# Tuning a nanobody against N(4)-acetylcytidine amidohydrolase

The starting design is a 125-residue nanobody (VHH), and its target is N(4)-acetylcytidine amidohydrolase from Gammaproteobacteria. Nothing here has been measured: the structures and the effects on binding are all computer predictions.

Target: MTFFARFEDDILAGKKTITIRDEAESHYVPGSIVTVSTLEQGRVFCQLKILSVTPVHLSQLNEFHAEQENMSLPQLKSVIQEIYPGLEQLFVIDYQIYSSNV

Starting nanobody: DVQLVESGGGLVNPGGSLRLSCAASGRTFSYYIVGWFRQAPGKEREFVVAISDDGKTTDAVSLEGRFTISRDNAKNTVYLQINSLRPEDTAVYYCASWYPILGHDRDRLKKLAYWGQGTLVTVSS

Predicted complex (target, then binder):
Amino acid sequence: MTFFARFEDDILAGKKTITIRDEAESHYVPGSIVTVSTLEQGRVFCQLKILSVTPVHLSQLNEFHAEQENMSLPQLKSVIQEIYPGLEQLFVIDYQIYSSNV
Amino acid sequence: DVQLVESGGGLVNPGGSLRLSCAASGRTFSYYIVGWFRQAPGKEREFVVAISDDGKTTDAVSLEGRFTISRDNAKNTVYLQINSLRPEDTAVYYCASWYPILGHDRDRLKKLAYWGQGTLVTVSS
Repeated sequence: MTFFARFEDDILAGKKTITIRDEAESHYVPGSIVTVSTLEQGRVFCQLKILSVTPVHLSQLNEFHAEQENMSLPQLKSVIQEIYPGLEQLFVIDYQIYSSNV
Repeated sequence: DVQLVESGGGLVNPGGSLRLSCAASGRTFSYYIVGWFRQAPGKEREFVVAISDDGKTTDAVSLEGRFTISRDNAKNTVYLQINSLRPEDTAVYYCASWYPILGHDRDRLKKLAYWGQGTLVTVSS
């Protein structure tokens, strides 16, 4: 599982506990342990335990989802539509730190 | 729509330094991750360094810290300082910007990013 490096500190601090993905990244299994790396560098920085993978429609995104992406809710919805025009089916992956030693 | 213009490329001797600039128009850079990629002749475009909207930097491990990125949000500009240049650093250098969501793998990132036209850096051999 990869994250932009800007999220590393928030993930390790337990402040970022979800990630929003599309169907191509919805295959994670609740209870599994995943190795996490930065997208930019490919550097492994922790392991996460997957807690849930929840289908969420774009219209169901709320202020918590936006906070977790460091955006306003209108901005989050707008950005998703700019990246993937017409995409409405999203997946919220909830996780917790399993190991911060890699 | 974001438009990116790179500048500062040129011919340089081995061991020399260059500073590249990437100026953006159309949107405020402060909400984007900005990165530099390069493409040497006959090679695929490869990641060099990125700076996030909060100023955190990430460089490619193989470059041994020779490449330093910085941003000036007031000027909507990102800079790449390249030190200790080697002949293998000869490439077209591209600035790119992207939102920090949904595009989490490098192949999808390349498809989702706004790209400049590139600036050529030539290190004499």

Residues are numbered sequentially along each chain, without an antibody numbering scheme.

The nanobody's long CDR3 loop makes most of the contacts. Its Tyr99, Ile101 and Leu102 lie against a largely hydrophobic target surface that includes Val79, Ile80, Ile83 and Tyr84, while its Trp98 and Leu109 meet target Phe4. CDR2 sits beside target Ala5, Arg6 and Gln41, and Arg27 of CDR1 pairs with target Glu82.

Each trial mutates the running best, initially this design, and is compared with it.

## D53Q + D54G

What happens when two CDR2 aspartates become glutamine and glycine? The result is expected to be a far weaker binder, and it is dropped.

Asp53 forms a salt bridge with target Arg6, which Asp54 just grazes. Removing both negative charges plausibly leaves that arginine without a partner, but the mutant cannot be placed reliably on the target, so its contacts are unknown.

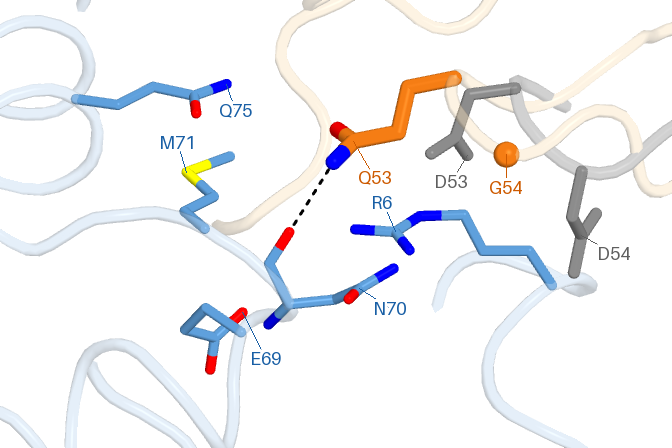
D53Q + D54G near target Arg6, Glu69 and Asn70, with old side chains in gray, new ones in orange and target residues in blue. Each close-up shows one of several predicted models, with close polar atoms joined by dashes; the discussion ignores those that don't recur across predictions.

## G103I

How does isoleucine fare in place of a CDR3 glycine? A far stronger binder is expected, and it becomes the running best.

Gly103 only brushes target Phe4 and Leu39, whereas Ile103 rests against the Phe4 ring. Covering that ring with a hydrophobic side chain probably explains the gain, even though the nanobody's Leu109 loses touch with Phe4 and its Leu112 with target Ile83.

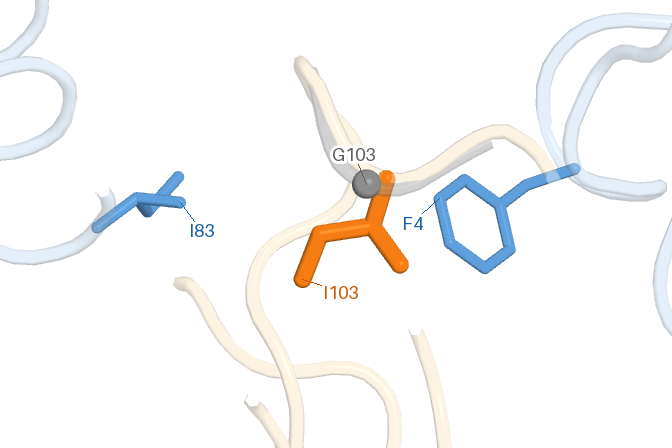
G103I with target Phe4 and Ile83.

## L102Y + D105E

What comes of enlarging two CDR3 side chains? This pair is expected to bind more weakly and is set aside.

Leu102 nestles against target Arg21, Ile80, Ile83 and Tyr84. Tyr102 keeps only Arg21 of these, turning toward target Thr2, Phe4 and Leu39, and Ile103 comes off Phe4. Where Asp105 skims Leu39, Glu105 makes a backbone hydrogen bond to target Glu25 but brings two negative charges together. Either the displaced packing or the repulsion could be responsible.

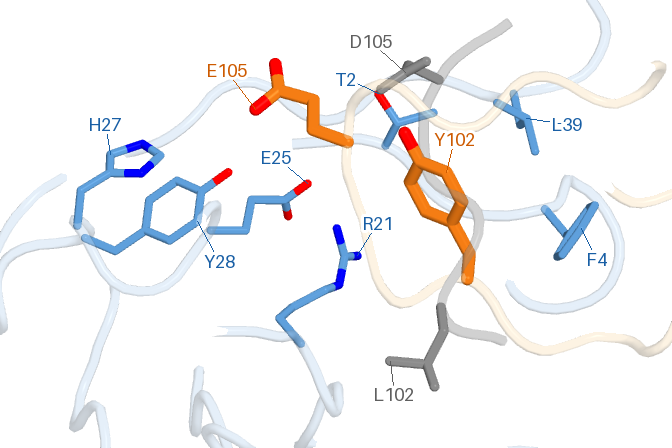
L102Y + D105E with target Thr2, Phe4, Arg21, Glu25 and Leu39.

## L102F + R108T

And phenylalanine at 102, with threonine at 108, also in CDR3? The prediction is a weaker binder, so the running best stands.

Phe102 keeps the leucine's partners and adds target Ile20, Asp22 and Leu90. Thr108, however, gives up the arginine's salt bridge to Asp22 and finds no lasting contact. That loss may outweigh the extra packing, or the ring may be a tight fit.

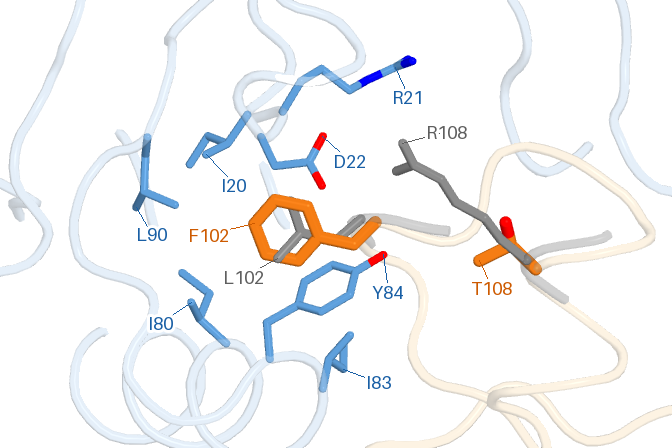
L102F + R108T with target Ile20, Arg21, Asp22, Ile80, Tyr84 and Leu90.

## D54E + I103R + R106L

What if CDR2 gets a longer acid while CDR3 gains one arginine and loses another? Binding is expected to weaken, and none of the three is kept.

Asp54 by now has a salt bridge to target Arg6, which Glu54 preserves while adding a hydrogen bond to target Asn70. Arg103 leaves target Phe4 for Asp22 and Tyr84. Leu106 loses the arginine's hydrogen bonds to the backbone of target Leu39 and Glu40. The new polar contacts apparently do not cover these losses.

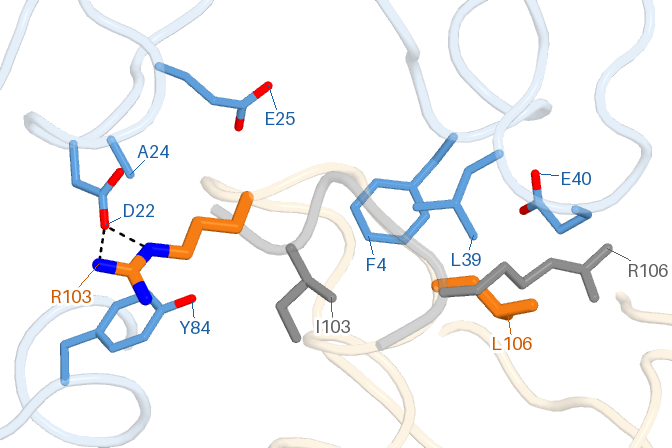
I103R + R106L with target Phe4, Asp22, Leu39, Glu40 and Tyr84.

## Y31I + L112V

How do smaller side chains do at 31 in CDR1 and 112 in CDR3? The design is expected to be a stronger binder and takes over as the running best.

Ile31 gives up the tyrosine's contact with target Gln75. Val112 touches both Ile83 and Tyr84 on the target, where the leucine reaches only Tyr84, and the nanobody's Leu109 returns to target Phe4. CDR3 may be seating better, though neither mutation can take sole credit.

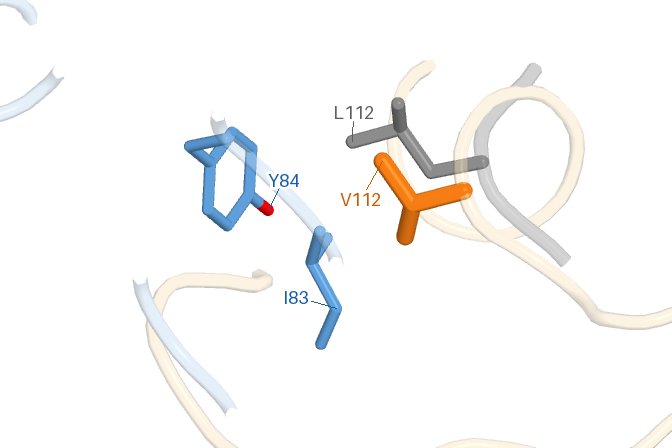
L112V with target Ile83 and Tyr84.

## L102I + I103V

Do small aliphatic swaps in CDR3 matter? These two yield what is expected to be a weaker binder, and are discarded.

Ile102 retains target Ile80 and Tyr84 and picks up Ile20, but loses Arg21, Leu90 and a backbone hydrogen bond to Tyr84. Val103, one carbon shorter than isoleucine, only grazes target Phe4. Shape and reach seem to count here as well as hydrophobicity.

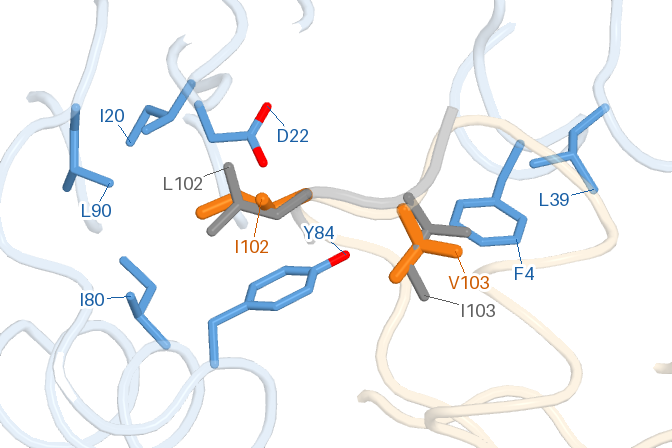
L102I + I103V with target Phe4, Ile20, Ile80, Tyr84 and Leu90.

## R27N + Y32I

What do asparagine and isoleucine do in CDR1? They are expected to make a far weaker binder and go no further.

Asn27 loses the arginine's salt bridge to target Glu82. Tyr32 has no persistent contact, and Ile32 only skims target Arg6, Met71 and Gln75. The nanobody also settles differently, breaking the salt bridges from its Asp53 and Asp54 to Arg6, so a CDR1 change can cost contacts in another loop.

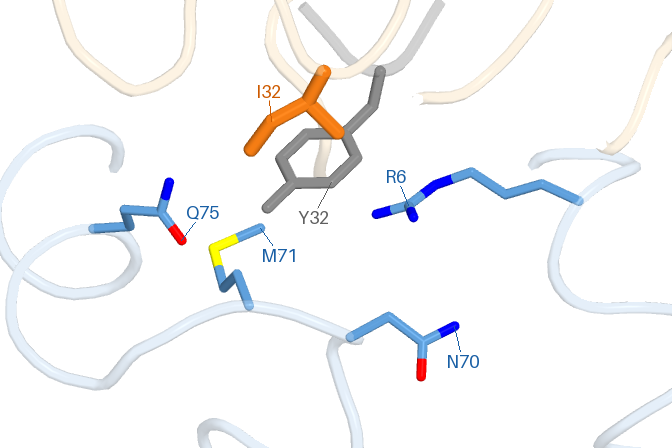
Y32I with target Arg6, Asn70, Met71 and Gln75.

## S52A + H104S

What about trimming one side chain in CDR2 and one in CDR3? Stronger binding is expected, and both mutations are carried forward.

Ala52 lies against target Arg6 just as the serine does. His104 leans on target Glu25 and makes a backbone hydrogen bond to target Thr2; Ser104 trades these for a hydrogen bond to Glu25. The nanobody's Ile31 also reaches target Met71. These modest changes do not single out a cause.

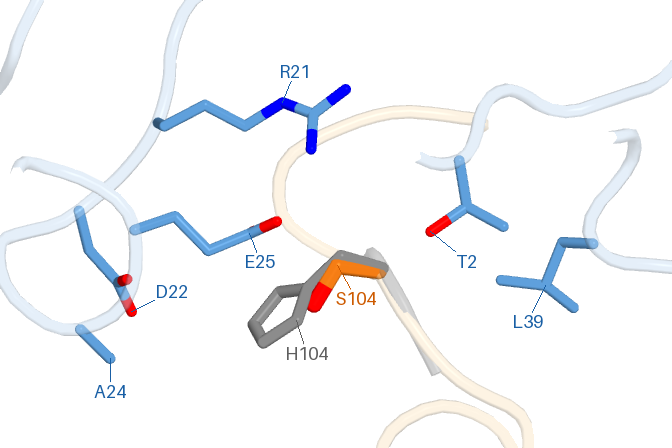
H104S with target Thr2, Arg21 and Glu25.

## T58V + R106M

How do nonpolar replacements fare at 58 in CDR2 and 106 in CDR3? This design is expected to be a stronger binder, making it the new running best.

Val58 keeps the threonine's contacts with target Ala5, Glu40 and Gln41. Met106 replaces the arginine's hydrogen bonds with packing against target Leu39 and Glu40, so those bonds look dispensable. Methionine's length may help, since the earlier Leu106 hardly reaches Leu39.

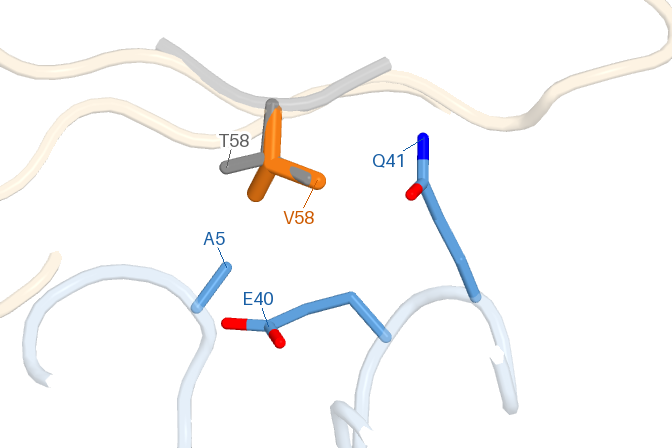
T58V with target Ala5, Glu40 and Gln41.

## S104D + D105N

What if a CDR3 negative charge moves back one position? Expected binding is about the same, and the running best is unchanged.

Asp104 exchanges the serine's hydrogen bond to target Glu25 for a backbone one to target Thr2, while sitting close to Glu25's like charge. Asn105 brushes target Leu39 as the aspartate does. This stretch appears fairly tolerant.

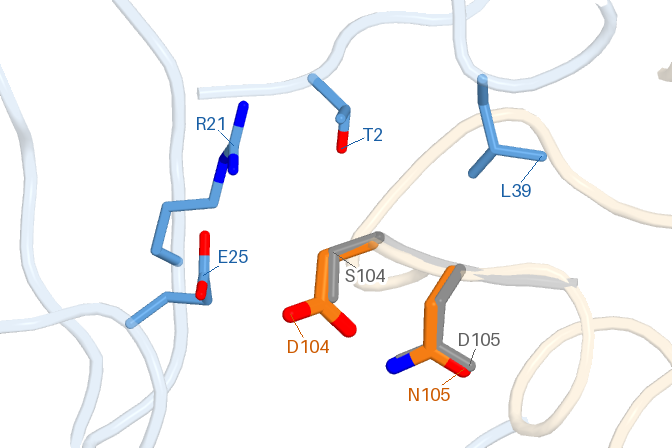
S104D + D105N with target Thr2, Glu25 and Leu39.

## T28N + Y32A + D54N

What follows from two CDR1 mutations and an amide in CDR2? A stronger binder is expected, and all three enter the running best.

Asn28 reaches target Val79, where the threonine has no stable contact. Ala32 gives up the tyrosine's faint touch on target Glu82. Asn54 stays against target Arg6 without the salt bridge, while Asp53 keeps its own. The nanobody's Ile101 gains target Ile20 and Ile80, so the benefit may be partly indirect.

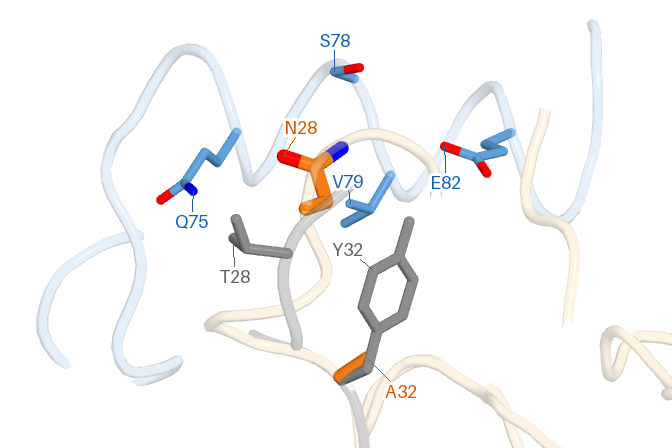
T28N + Y32A with target Gln75, Ser78, Val79 and Glu82, the old binder overlaid on the new pose.

## V58G

What happens without a side chain at 58 in CDR2? The mutant is expected to be a weaker binder, so valine stays.

Val58 fits against target Ala5, Glu40 and Gln41, while glycine merely grazes Glu40. CDR3 also loses contacts with target Phe4 and Leu90. This single mutation suggests that a side chain here helps seat the wider interface.

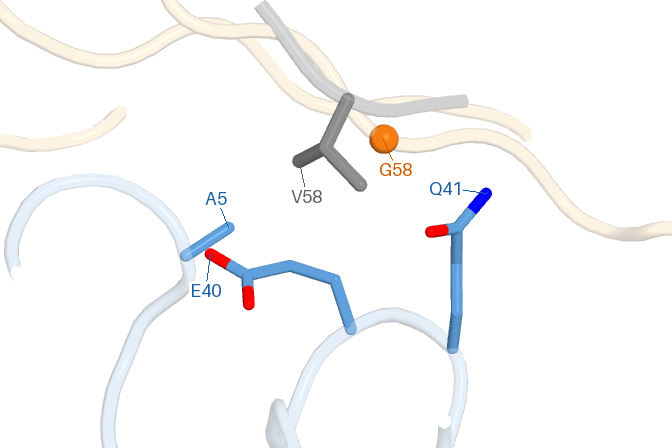
V58G with target Ala5, Glu40 and Gln41.

## N54F + Y99F

How does phenylalanine do at both 54 in CDR2 and 99 in CDR3? The expectation is weaker binding, and the pair is dropped.

Phe54 lies on target Arg6 as the asparagine does, but the nanobody's Lys56 loses that contact. Phe99 retains target Val79, Glu82 and Ile83, yet lacks the hydroxyl that hydrogen-bonds to Glu82. That missing bond is a plausible cost, even with Glu82 finding new partners in the nanobody's Asp1 and Asn28.

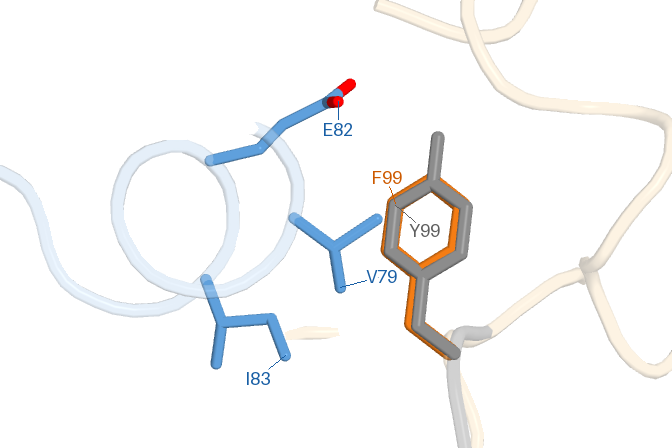
Y99F with target Val79, Glu82 and Ile83.

## S104H + V112L

What if two CDR3 positions revert to their starting residues? The design is expected to bind about as well, and the running best holds.

His104 hydrogen-bonds to target Arg21 in place of the serine's Glu25, and Leu112 keeps target Tyr84 but loses Ile83. Unless the reversions offset each other, the earlier gains may owe more to the accompanying Y31I and S52A.

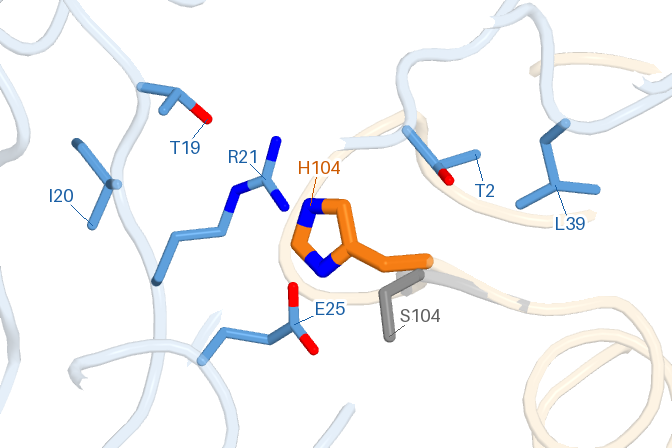
S104H with target Thr2, Arg21 and Glu25.

## P100W

What does tryptophan do in place of the CDR3 proline? Predicted binding hardly changes, and proline is retained.

Pro100 touches target Phe4 and Phe7. Trp100 adds target Arg6, Asn70 and Met71, plus a hydrogen bond to the backbone of Glu69. Elsewhere, contacts with target Val79 and Ile20 and a hydrogen bond to Tyr84 disappear, perhaps cancelling the benefit.

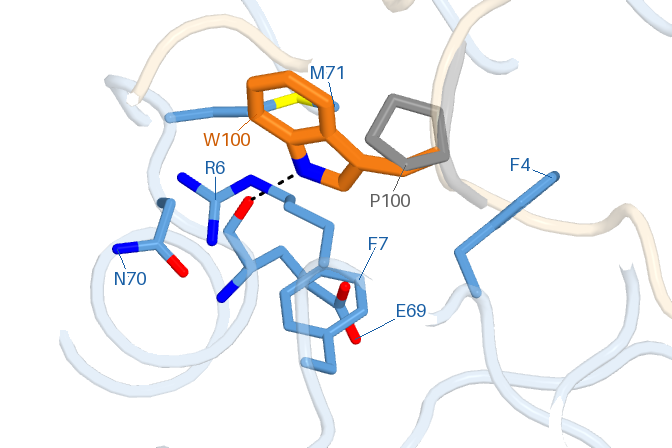
P100W with target Phe4, Arg6, Phe7, Glu69, Asn70 and Met71.

## N54Y + Y99R

What about tyrosine at 54 in CDR2 and arginine at 99 in CDR3? A weaker binder is expected, and neither is kept.

Tyr54 stays against target Arg6 and adds a hydrogen bond to its backbone, while Lys56 again loses Arg6. Arg99 keeps the tyrosine's neighbours and turns its hydrogen bond with target Glu82 into a salt bridge. Arginine may suit the adjacent target Val79 and Ile83 less well, or a ring at 54 may be the problem.

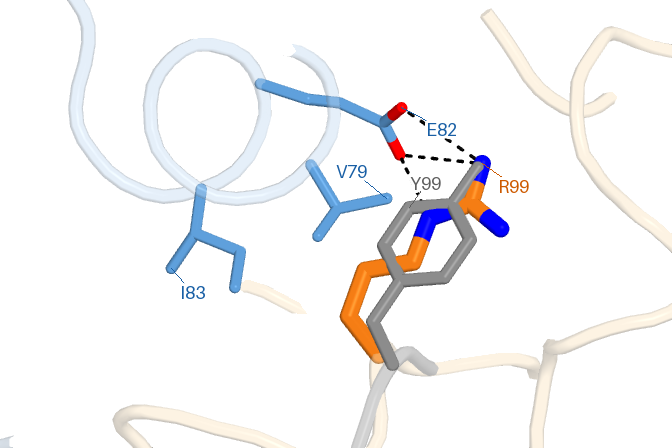
Y99R with target Val79, Glu82 and Ile83.

## N54E + D59Y

How do glutamate and tyrosine fare in CDR2? The design is expected to be neither a stronger nor a weaker binder, leaving the running best in place.

Glu54 restores a salt bridge to target Arg6, apparently to little effect with Asp53 already there. Tyr59 keeps the aspartate's hydrogen bond to target Gln41, which uses the nanobody's backbone and so survives the swap.

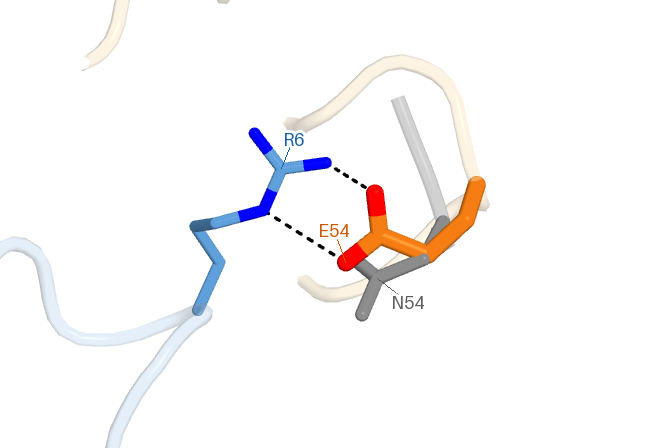
N54E with target Arg6.

## The overall best

The best design carries T28N + Y31I + Y32A + S52A + D54N + T58V + G103I + H104S + R106M + L112V. It is expected to be a far stronger binder than the start, and its interface is predicted with confidence.

Final nanobody: DVQLVESGGGLVNPGGSLRLSCAASGRNFSIAIVGWFRQAPGKEREFVVAIADNGKTVDAVSLEGRFTISRDNAKNTVYLQINSLRPEDTAVYYCASWYPILISDMDRLKKVAYWGQGTLVTVSS

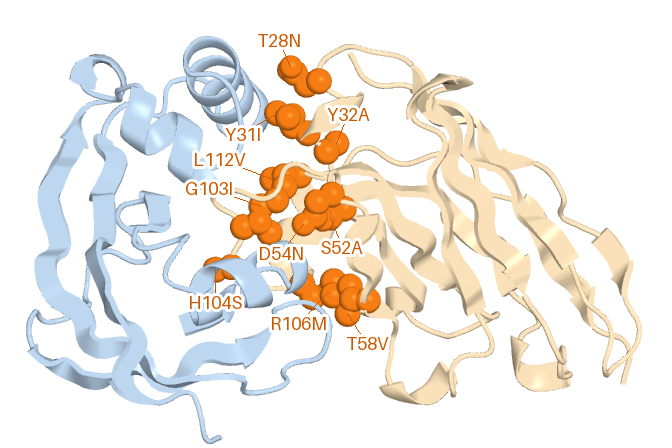
The whole final complex, with the target in pale blue, the binder in pale orange and side chains that differ from the start as orange spheres.

## What this target wants

The predictions favor hydrophobic cover for target Phe4, most clearly from isoleucine at nanobody position 103. They also favor Leu102 against target Ile80, Tyr84 and Leu90, and a compact side chain such as Val58 against target Ala5, Glu40 and Gln41.

On evidence from combined mutations, they favor an acid at 53 for target Arg6, tyrosine at 99 for target Val79, Glu82 and Ile83, methionine at 106 for target Leu39, and keeping Arg108 near target Asp22 and Tyr84. Positions 59, 100 and 104 look more forgiving.

The clearest things to avoid are glycine at 58 or 103. Removing both acids at 53 and 54, or combining R27N with Y32I, is predicted to be especially costly. Replacing Leu102, putting valine or arginine at 103 and placing a ring at 54 appear only in designs expected to bind more weakly, though always alongside other mutations.